A tryptophan lay on a strand of threonylcarbamoyl-AMP synthase from Enterobacterales, the only one in a site assembled from helices, strands and loops. That enzyme was the target for an 84-residue minibinder.

The target sequence was: MANKKKFSFYSVITALHEGQIIAYPTEAVFGLGCDPDNRQAIQKLFSLKQRSWKKGLILIACDYKQLMPYIDINKLTSFQKSIIFSNEMEFITWVVPAKKNIPEWLTGKFNSIAIRITQFDLVKKICCLYGKPLISTSANINGLEPCKTKEEVMTIFSNQVFIVDGFVGRFNNPSKIIDIKTGYLYRRG

The binder started as: GEEELRRAEALAESLLRQFKAAADAGDSARMEELSRQANALWDREPEAFLKIRANPEKKELLVRMMIWAEVGEEGYRRAGEREF

Structure prediction before any mutation:
Amino acid sequence: MANKKKFSFYSVITALHEGQIIAYPTEAVFGLGCDPDNRQAIQKLFSLKQRSWKKGLILIACDYKQLMPYIDINKLTSFQKSIIFSNEMEFITWVVPAKKNIPEWLTGKFNSIAIRITQFDLVKKICCLYGKPLISTSANINGLEPCKTKEEVMTIFSNQVFIVDGFVGRFNNPSKIIDIKTGYLYRRG
Amino acid sequence: GEEELRRAEALAESLLRQFKAAADAGDSARMEELSRQANALWDREPEAFLKIRANPEKKELLVRMMIWAEVGEEGYRRAGEREF
């Protein structure tokens, strides 16, 4: 018997439009995501993870254009724009200045937002087809180890999330996180 | 021309080495001066940094050097108040 076909991208995009939480493979672990502008979806995500809104969330995008509505580009130097938008550093998350009036669930209690322009084909295709960046946070509850397989996601989250079938990438640890304005290293990766 | 670019590339590498040494020594005043020179070089000849940007090990140090001049020690310390 042939293996079952992978999910339909149409179904993933529909789930996102309906405000569902999706669980999807990333470069290292499965992530949980949703539409970053859908307050009800975000509230479900925080409840599911028991995560403080004060920390904010990461936006994952297929290219820098998707991030322009969220980033205060005028606070970036020519070098800073060059390094972020060239996407030459693989698997890195940048903390960058946020536009005014960005919802607190994205920035937390800060004036900045964490962003990643992904080179991981599965996620890149979802973001490109959806036309917006996605929320990205590890697929875990209460700070437990993140899920690395679809089976683990099914066990822990069951029918609370839409599961995107696939395998995580080649990285062992979540991305490095650096503040573009200060150079502060939040996470080594 | 090519000669001017080669000199700029050599200067970029020198600034990076000196910044690393200053950072290892905790010499904030030297780091700030080197950062200003590096940013001035970037504004004149960004191509001087292409080889450094292609080297993952040097690229991280480059980012640190180029950012340092903008916010200094105070800005760096305040950033450390955020958690992920």

None of these binders was made or assayed, so every structure and binding effect is a prediction. Each design was built from the parent, meaning the best design up to that point, and compared with it.

## Design 1: Gly80

The starting binder had no reliable placement on the target, so its residues had no contacts to speak of. Gly80→Ala added a methyl group in its fifth helix. The predicted effect was neutral. The placement remained uncertain, and the parent was kept.

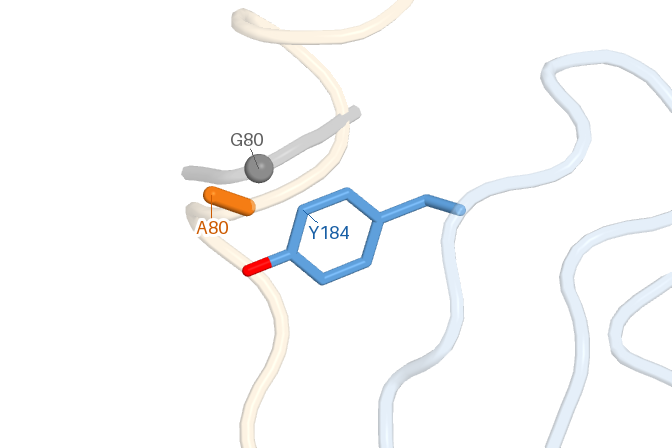
Gly80→Ala is shown with target Tyr184, with the old side chain in gray, the new in orange and the target's residues in blue. Throughout, dashed lines are the polar contacts of just the one model drawn; the description keeps to bonds found in a majority of the models.

## Design 2: Glu60 and Leu62

Glu60→Phe and Leu62→Tyr put aromatic rings on the binder's fourth helix, replacing an acid and an aliphatic side chain. The result was a poorer predicted binder. With no dependable complex before or after, neither substitution could be singled out.

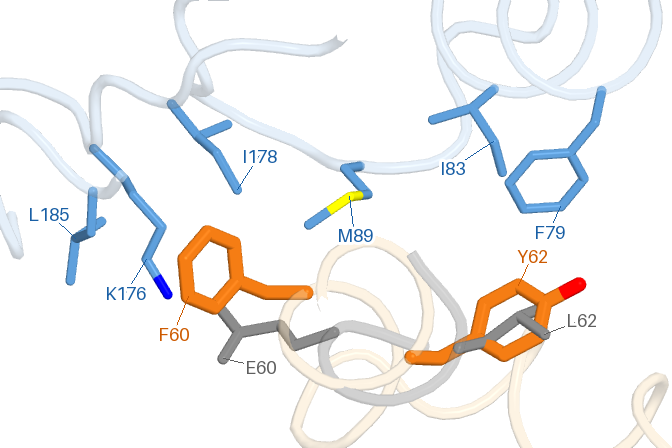
Glu60→Phe and Leu62→Tyr are shown with target Phe79, Ile83, Lys176 and Ile178.

## Design 3: Trp42

In the binder's second helix, Trp42→Leu exchanged a broad indole ring for a smaller hydrophobic group. This was computed to be unfavorable. The binder still had no settled position, so no contact explained the decline.

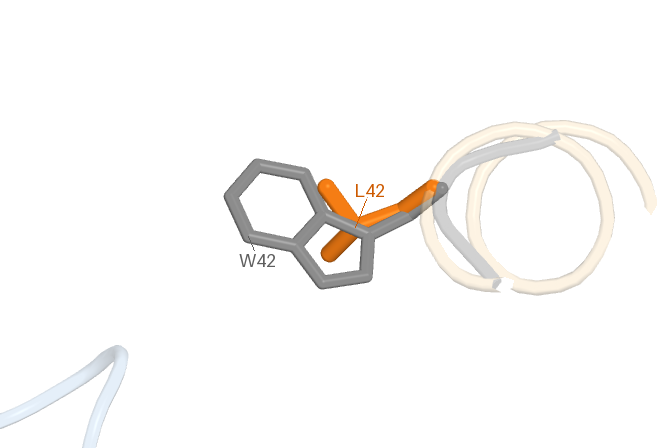
Trp42→Leu is shown with the old binder laid onto the new pose and no target residue near enough to draw.

## Design 4: Trp42 again

Trp42→Gln offered the same binder position a polar amide, able to donate a hydrogen bond as indole does. The predicted effect was negative, and the docking stayed unresolved. Together with leucine, this suggested that neither hydrophobicity nor hydrogen bonding alone could stand in for tryptophan.

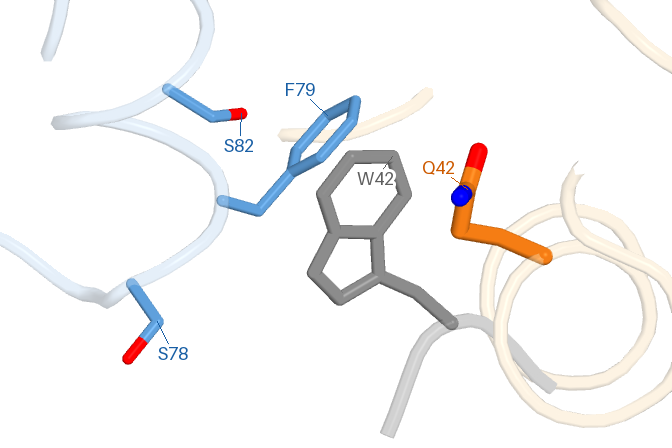
Trp42→Gln is shown with target Ser78, Phe79 and Ser82.

## Design 5: Met66 and Ala79

Met66→Tyr in the binder's fourth helix and Ala79→Val in its fifth both added bulk. The pair was predicted to weaken binding. No trustworthy interface emerged to show why, and the starting sequence remained the parent.

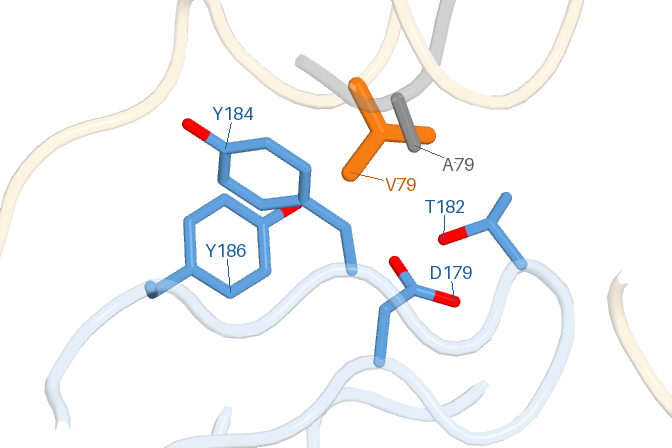
Ala79→Val is shown with target Asp179, Thr182, Tyr184 and Tyr186.

## Design 6: Glu60

Glu60→Ile replaced the acid on the binder's fourth helix, which had no defined partners, with a branched hydrocarbon. This was a far better predicted binder, and it became the parent.

The complex now had a well-defined arrangement, with Ile60 resting against Lys176 and Ile178 on a target strand. A nearby lysine might seem to call for glutamate, but much of lysine's side chain is hydrocarbon, and beside Ile178 it probably offered a nonpolar ledge. Phenylalanine at position 60 had brought no such gain, perhaps because of its shape or because Leu62→Tyr came with it.

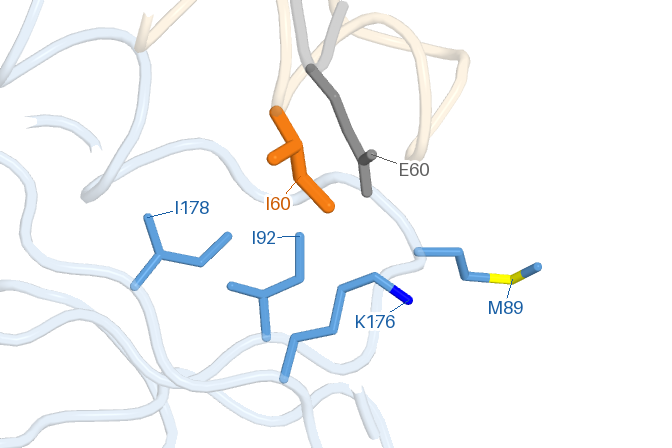
Glu60→Ile is shown with target Met89, Ile92, Lys176 and Ile178.

## Design 7: Leu62

Leu62→Ile moved the branch point of a fourth-helix side chain that lay against target Phe79. The substitution was computed to be unfavorable.

Ile62 still reached that ring, but binder Val63 lost it, and binder Arg53 and Lys59 lost their salt bridges to target Glu88. Arg53 instead met target Phe79 and Ser82, hydrogen bonding to the serine. The altered branching seemingly shifted the surrounding interface at a net cost.

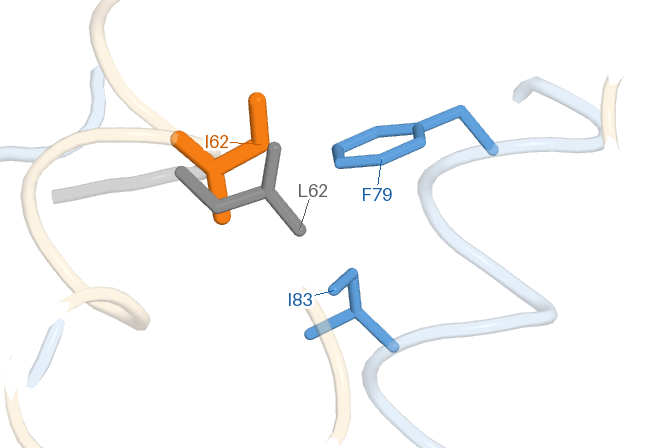
Leu62→Ile is shown with target Phe79 and Ile83.

## Design 8: Phe84

Phe84→Asp put a short acid at the tip of the binder's terminal loop, where the ring had leaned on target Tyr186. The predicted effect was strongly negative. Asp84 lost the tyrosine and only grazed target Lys109. The aromatic contact had probably anchored the tail, a job poorly suited to a small carboxylate that prefers water.

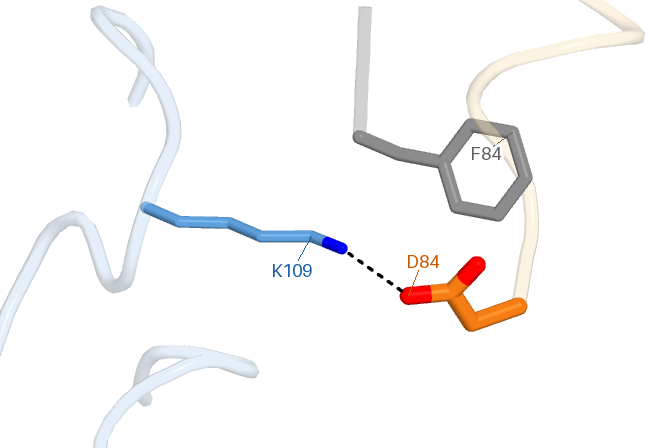
Phe84→Asp is shown with target Lys109, the old binder laid onto the new pose.

## Design 9: Trp42 and Val63

Trp42→Met came together with Val63→Glu. Binder Trp42 had covered Ser78, Phe79 and Ser82 on a target helix, with a hydrogen bond to Ser78. Val63, on the binder's fourth helix, had nestled among target Phe79, Ile83, Trp94 and Ile180.

This was a far poorer predicted binder, and it no longer had a reliable placement. Burying a charge in that hydrophobic pocket was a plausible cause, though the loss of the indole could not be separated from it.

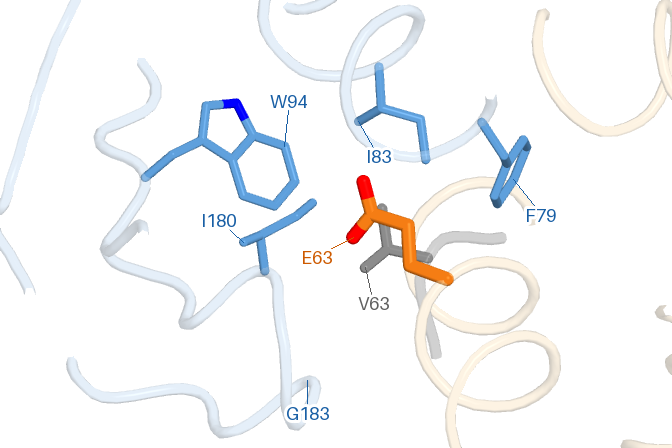
Val63→Glu is shown with target Phe79, Ile83, Trp94, Ile180 and Gly183.

## Design 10: Ala12 and Arg53

Ala12→Leu changed a first-helix position with no lasting target contact. Arg53→Tyr changed a third-helix residue that touched target Ile83 and formed a salt bridge with Glu88. Together they were predicted to strengthen binding, and both joined Ile60 in the parent.

Tyr53 lay across target Ser82, Ile83, Ser86 and Glu88 and hydrogen bonded to Ser82. Binder Phe49 gained contact with target Phe79, while binder Lys59 lost its bridge to Glu88. Broader packing may have outweighed the lost ion pairs. Leu12 stayed off the interface, although an indirect contribution could not be excluded.

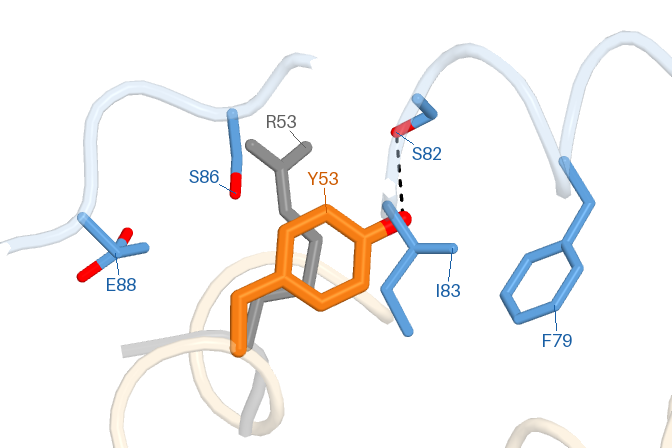
Arg53→Tyr is shown with target Phe79, Ser82, Ile83, Ser86 and Glu88.

## Design 11: Glu47

Glu47→Asp shortened an acid in the binder's third helix that had no persistent partner on the target. Predicted binding was essentially unchanged, and the parent stayed. Asp47 found no partner either, so keeping the charge away from the interface presumably altered little.

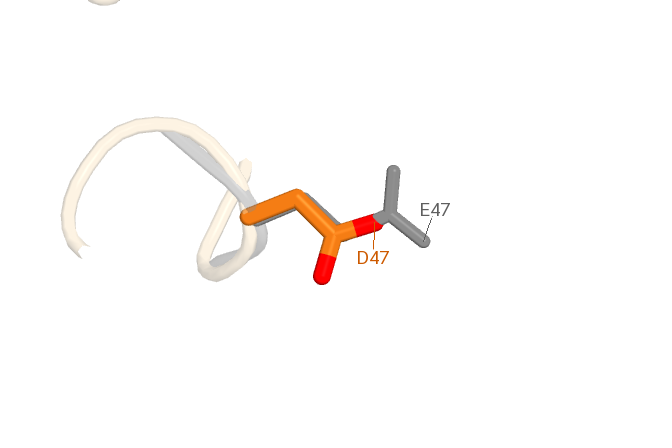
Glu47→Asp is shown with no target residue close enough to draw.

## Design 12: Ala54

Ala54→Ser added a hydroxyl where the binder's third helix just brushed target Glu88. It was computed to be neutral and was not kept. Serine made the same glancing contact, its hydroxyl apparently finding nothing useful to do.

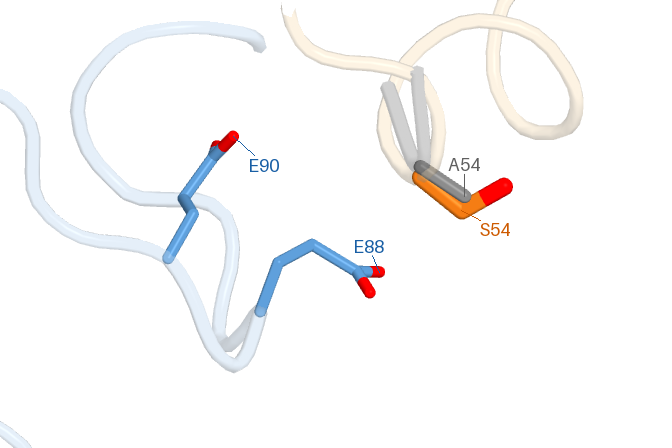
Ala54→Ser is shown with target Glu88 and Glu90.

## Design 13: Arg82

Arg82→His altered the binder's terminal loop, where arginine lay against target Phe110 and Tyr186 and hydrogen bonded to Ser112. The substitution was predicted to weaken binding. Histidine kept both aromatic neighbors but lost the hydrogen bond. Being shorter and mostly uncharged, it probably could not match arginine's reach or its attraction to the rings.

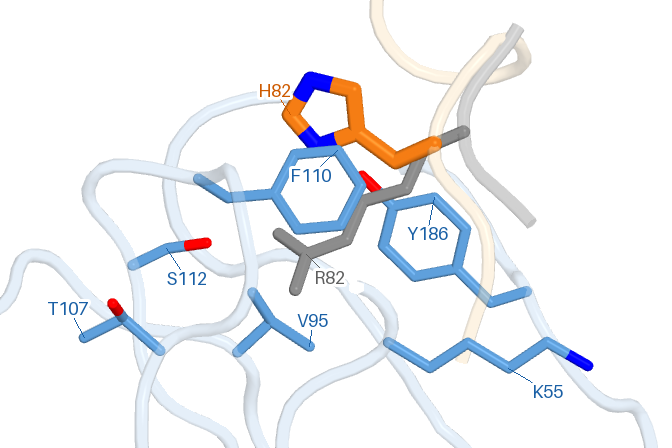
Arg82→His is shown with target residues including Phe110, Ser112 and Tyr186.

## Design 14: Pro56 and Ile67

Pro56→Thr and Ile67→Ala both fell in the binder's fourth helix. The proline had only skimmed target Glu90 and Lys176, while the isoleucine sat against Thr182. The predicted effect was positive, and both substitutions passed into the parent.

Thr56 now pressed against target Lys176, and Ala67 still met Thr182. Binder Val63 also reached target Gly183, and binder Tyr76 reached Thr182. Trimming position 67 may have let the binder settle closer to this target loop, or replacing proline may have adjusted the helix. Neither was tried alone.

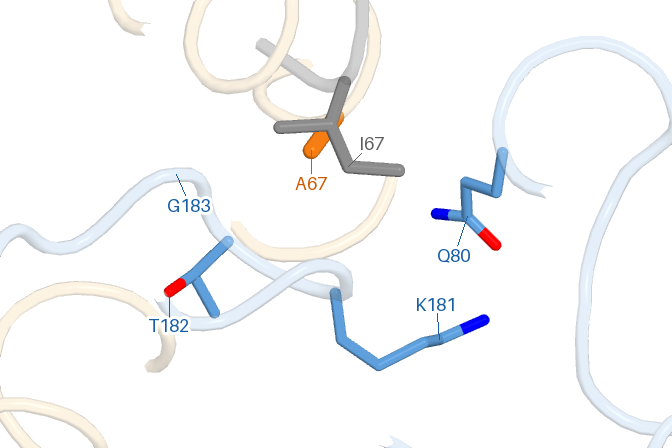
Ile67→Ala is shown with target Gln80, Lys181, Thr182 and Gly183.

## Design 15: Tyr76 and Arg82

Tyr76→Phe removed the hydroxyl from a fifth-helix ring touching target Thr182 and Tyr184. Arg82→Lys exchanged the cation beside target Phe110, Ser112 and Tyr186. The result was a comparable predicted binder, so neither was carried forward.

Phe76 kept its neighbors. Lys82 kept arginine's contacts, including the Ser112 hydrogen bond, and added a salt bridge to target Asp179. Target Gly56 gained a backbone hydrogen bond with binder Glu83 and a contact with Phe84. Why these additions brought no net gain was unclear.

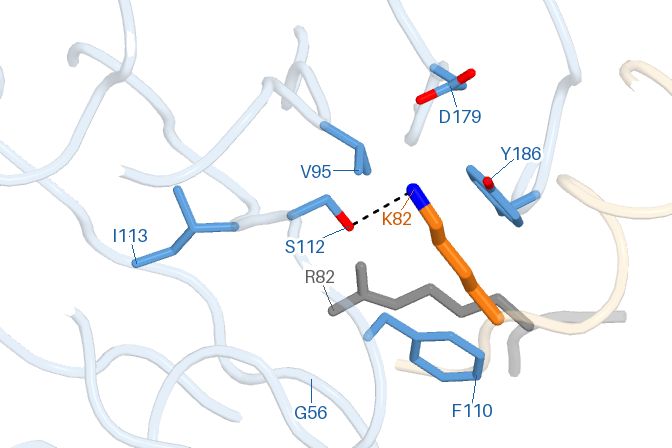
Arg82→Lys is shown with target Gly56, Phe110, Ser112, Asp179 and Tyr186.

## Design 16: Val63

Val63→Ile added a carbon to the binder residue enclosed by target Phe79, Ile83, Trp94, Ile180 and Gly183. It was predicted to leave binding about the same, and valine stayed. Isoleucine touched the same residues, suggesting that the pocket tolerated a little more hydrocarbon without rewarding it.

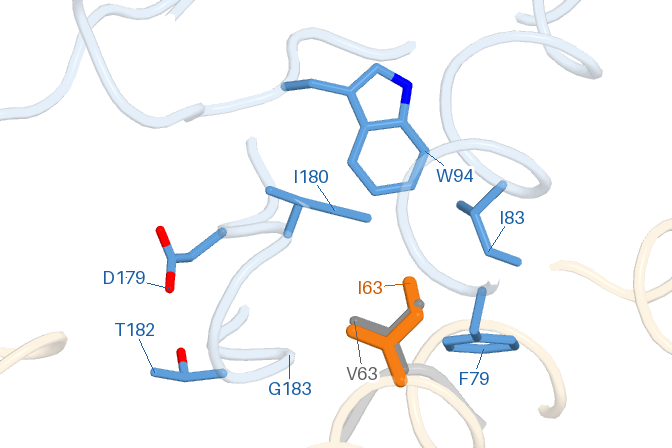
Val63→Ile is shown with target Phe79, Ile83, Trp94, Ile180 and Gly183.

## What the predictions favored

The best overall was design 14, carrying Ala12→Leu, Arg53→Tyr, Pro56→Thr, Glu60→Ile and Ile67→Ala. It was a far better predicted binder than the start, with a confidently modelled interface.

Its sequence was: GEEELRRAEALLESLLRQFKAAADAGDSARMEELSRQANALWDREPEAFLKIYANTEKKILLVRMMAWAEVGEEGYRRAGEREF

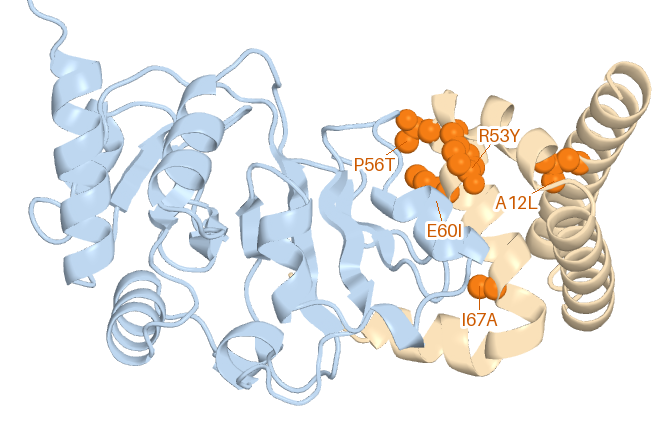
The whole final complex is shown with the target in pale blue, the binder in pale orange and the side chains that differ from the start as orange spheres.

The predictions favored a hydrophobic face on the binder's fourth helix. Isoleucine at position 60, against target Lys176 and Ile178, gave the clearest single gain. Valine or isoleucine at 63 suited the pocket lined by target Trp94, while binder Trp42, Phe49, Leu62 and Met66 gathered around target Phe79. Binder Trp42 and Tyr53 each combined a broad ring with a hydrogen bond to a target serine. Tyr53, Thr56 and the small Ala67 belonged to the favored binder, though each arrived as half of a pair.

Toward the binder's tail, the predictions accepted tyrosine or phenylalanine at 76 and favored a long cation at 82 that reached target Ser112, along with an aromatic ring at 84 against target Tyr186. They argued against an acid at binder positions 60 and 84, and probably 63, as well as isoleucine at 62, histidine at 82 and replacing Trp42. Throughout, well-fitted nonpolar packing appeared a better guide to predicted binding than salt bridges.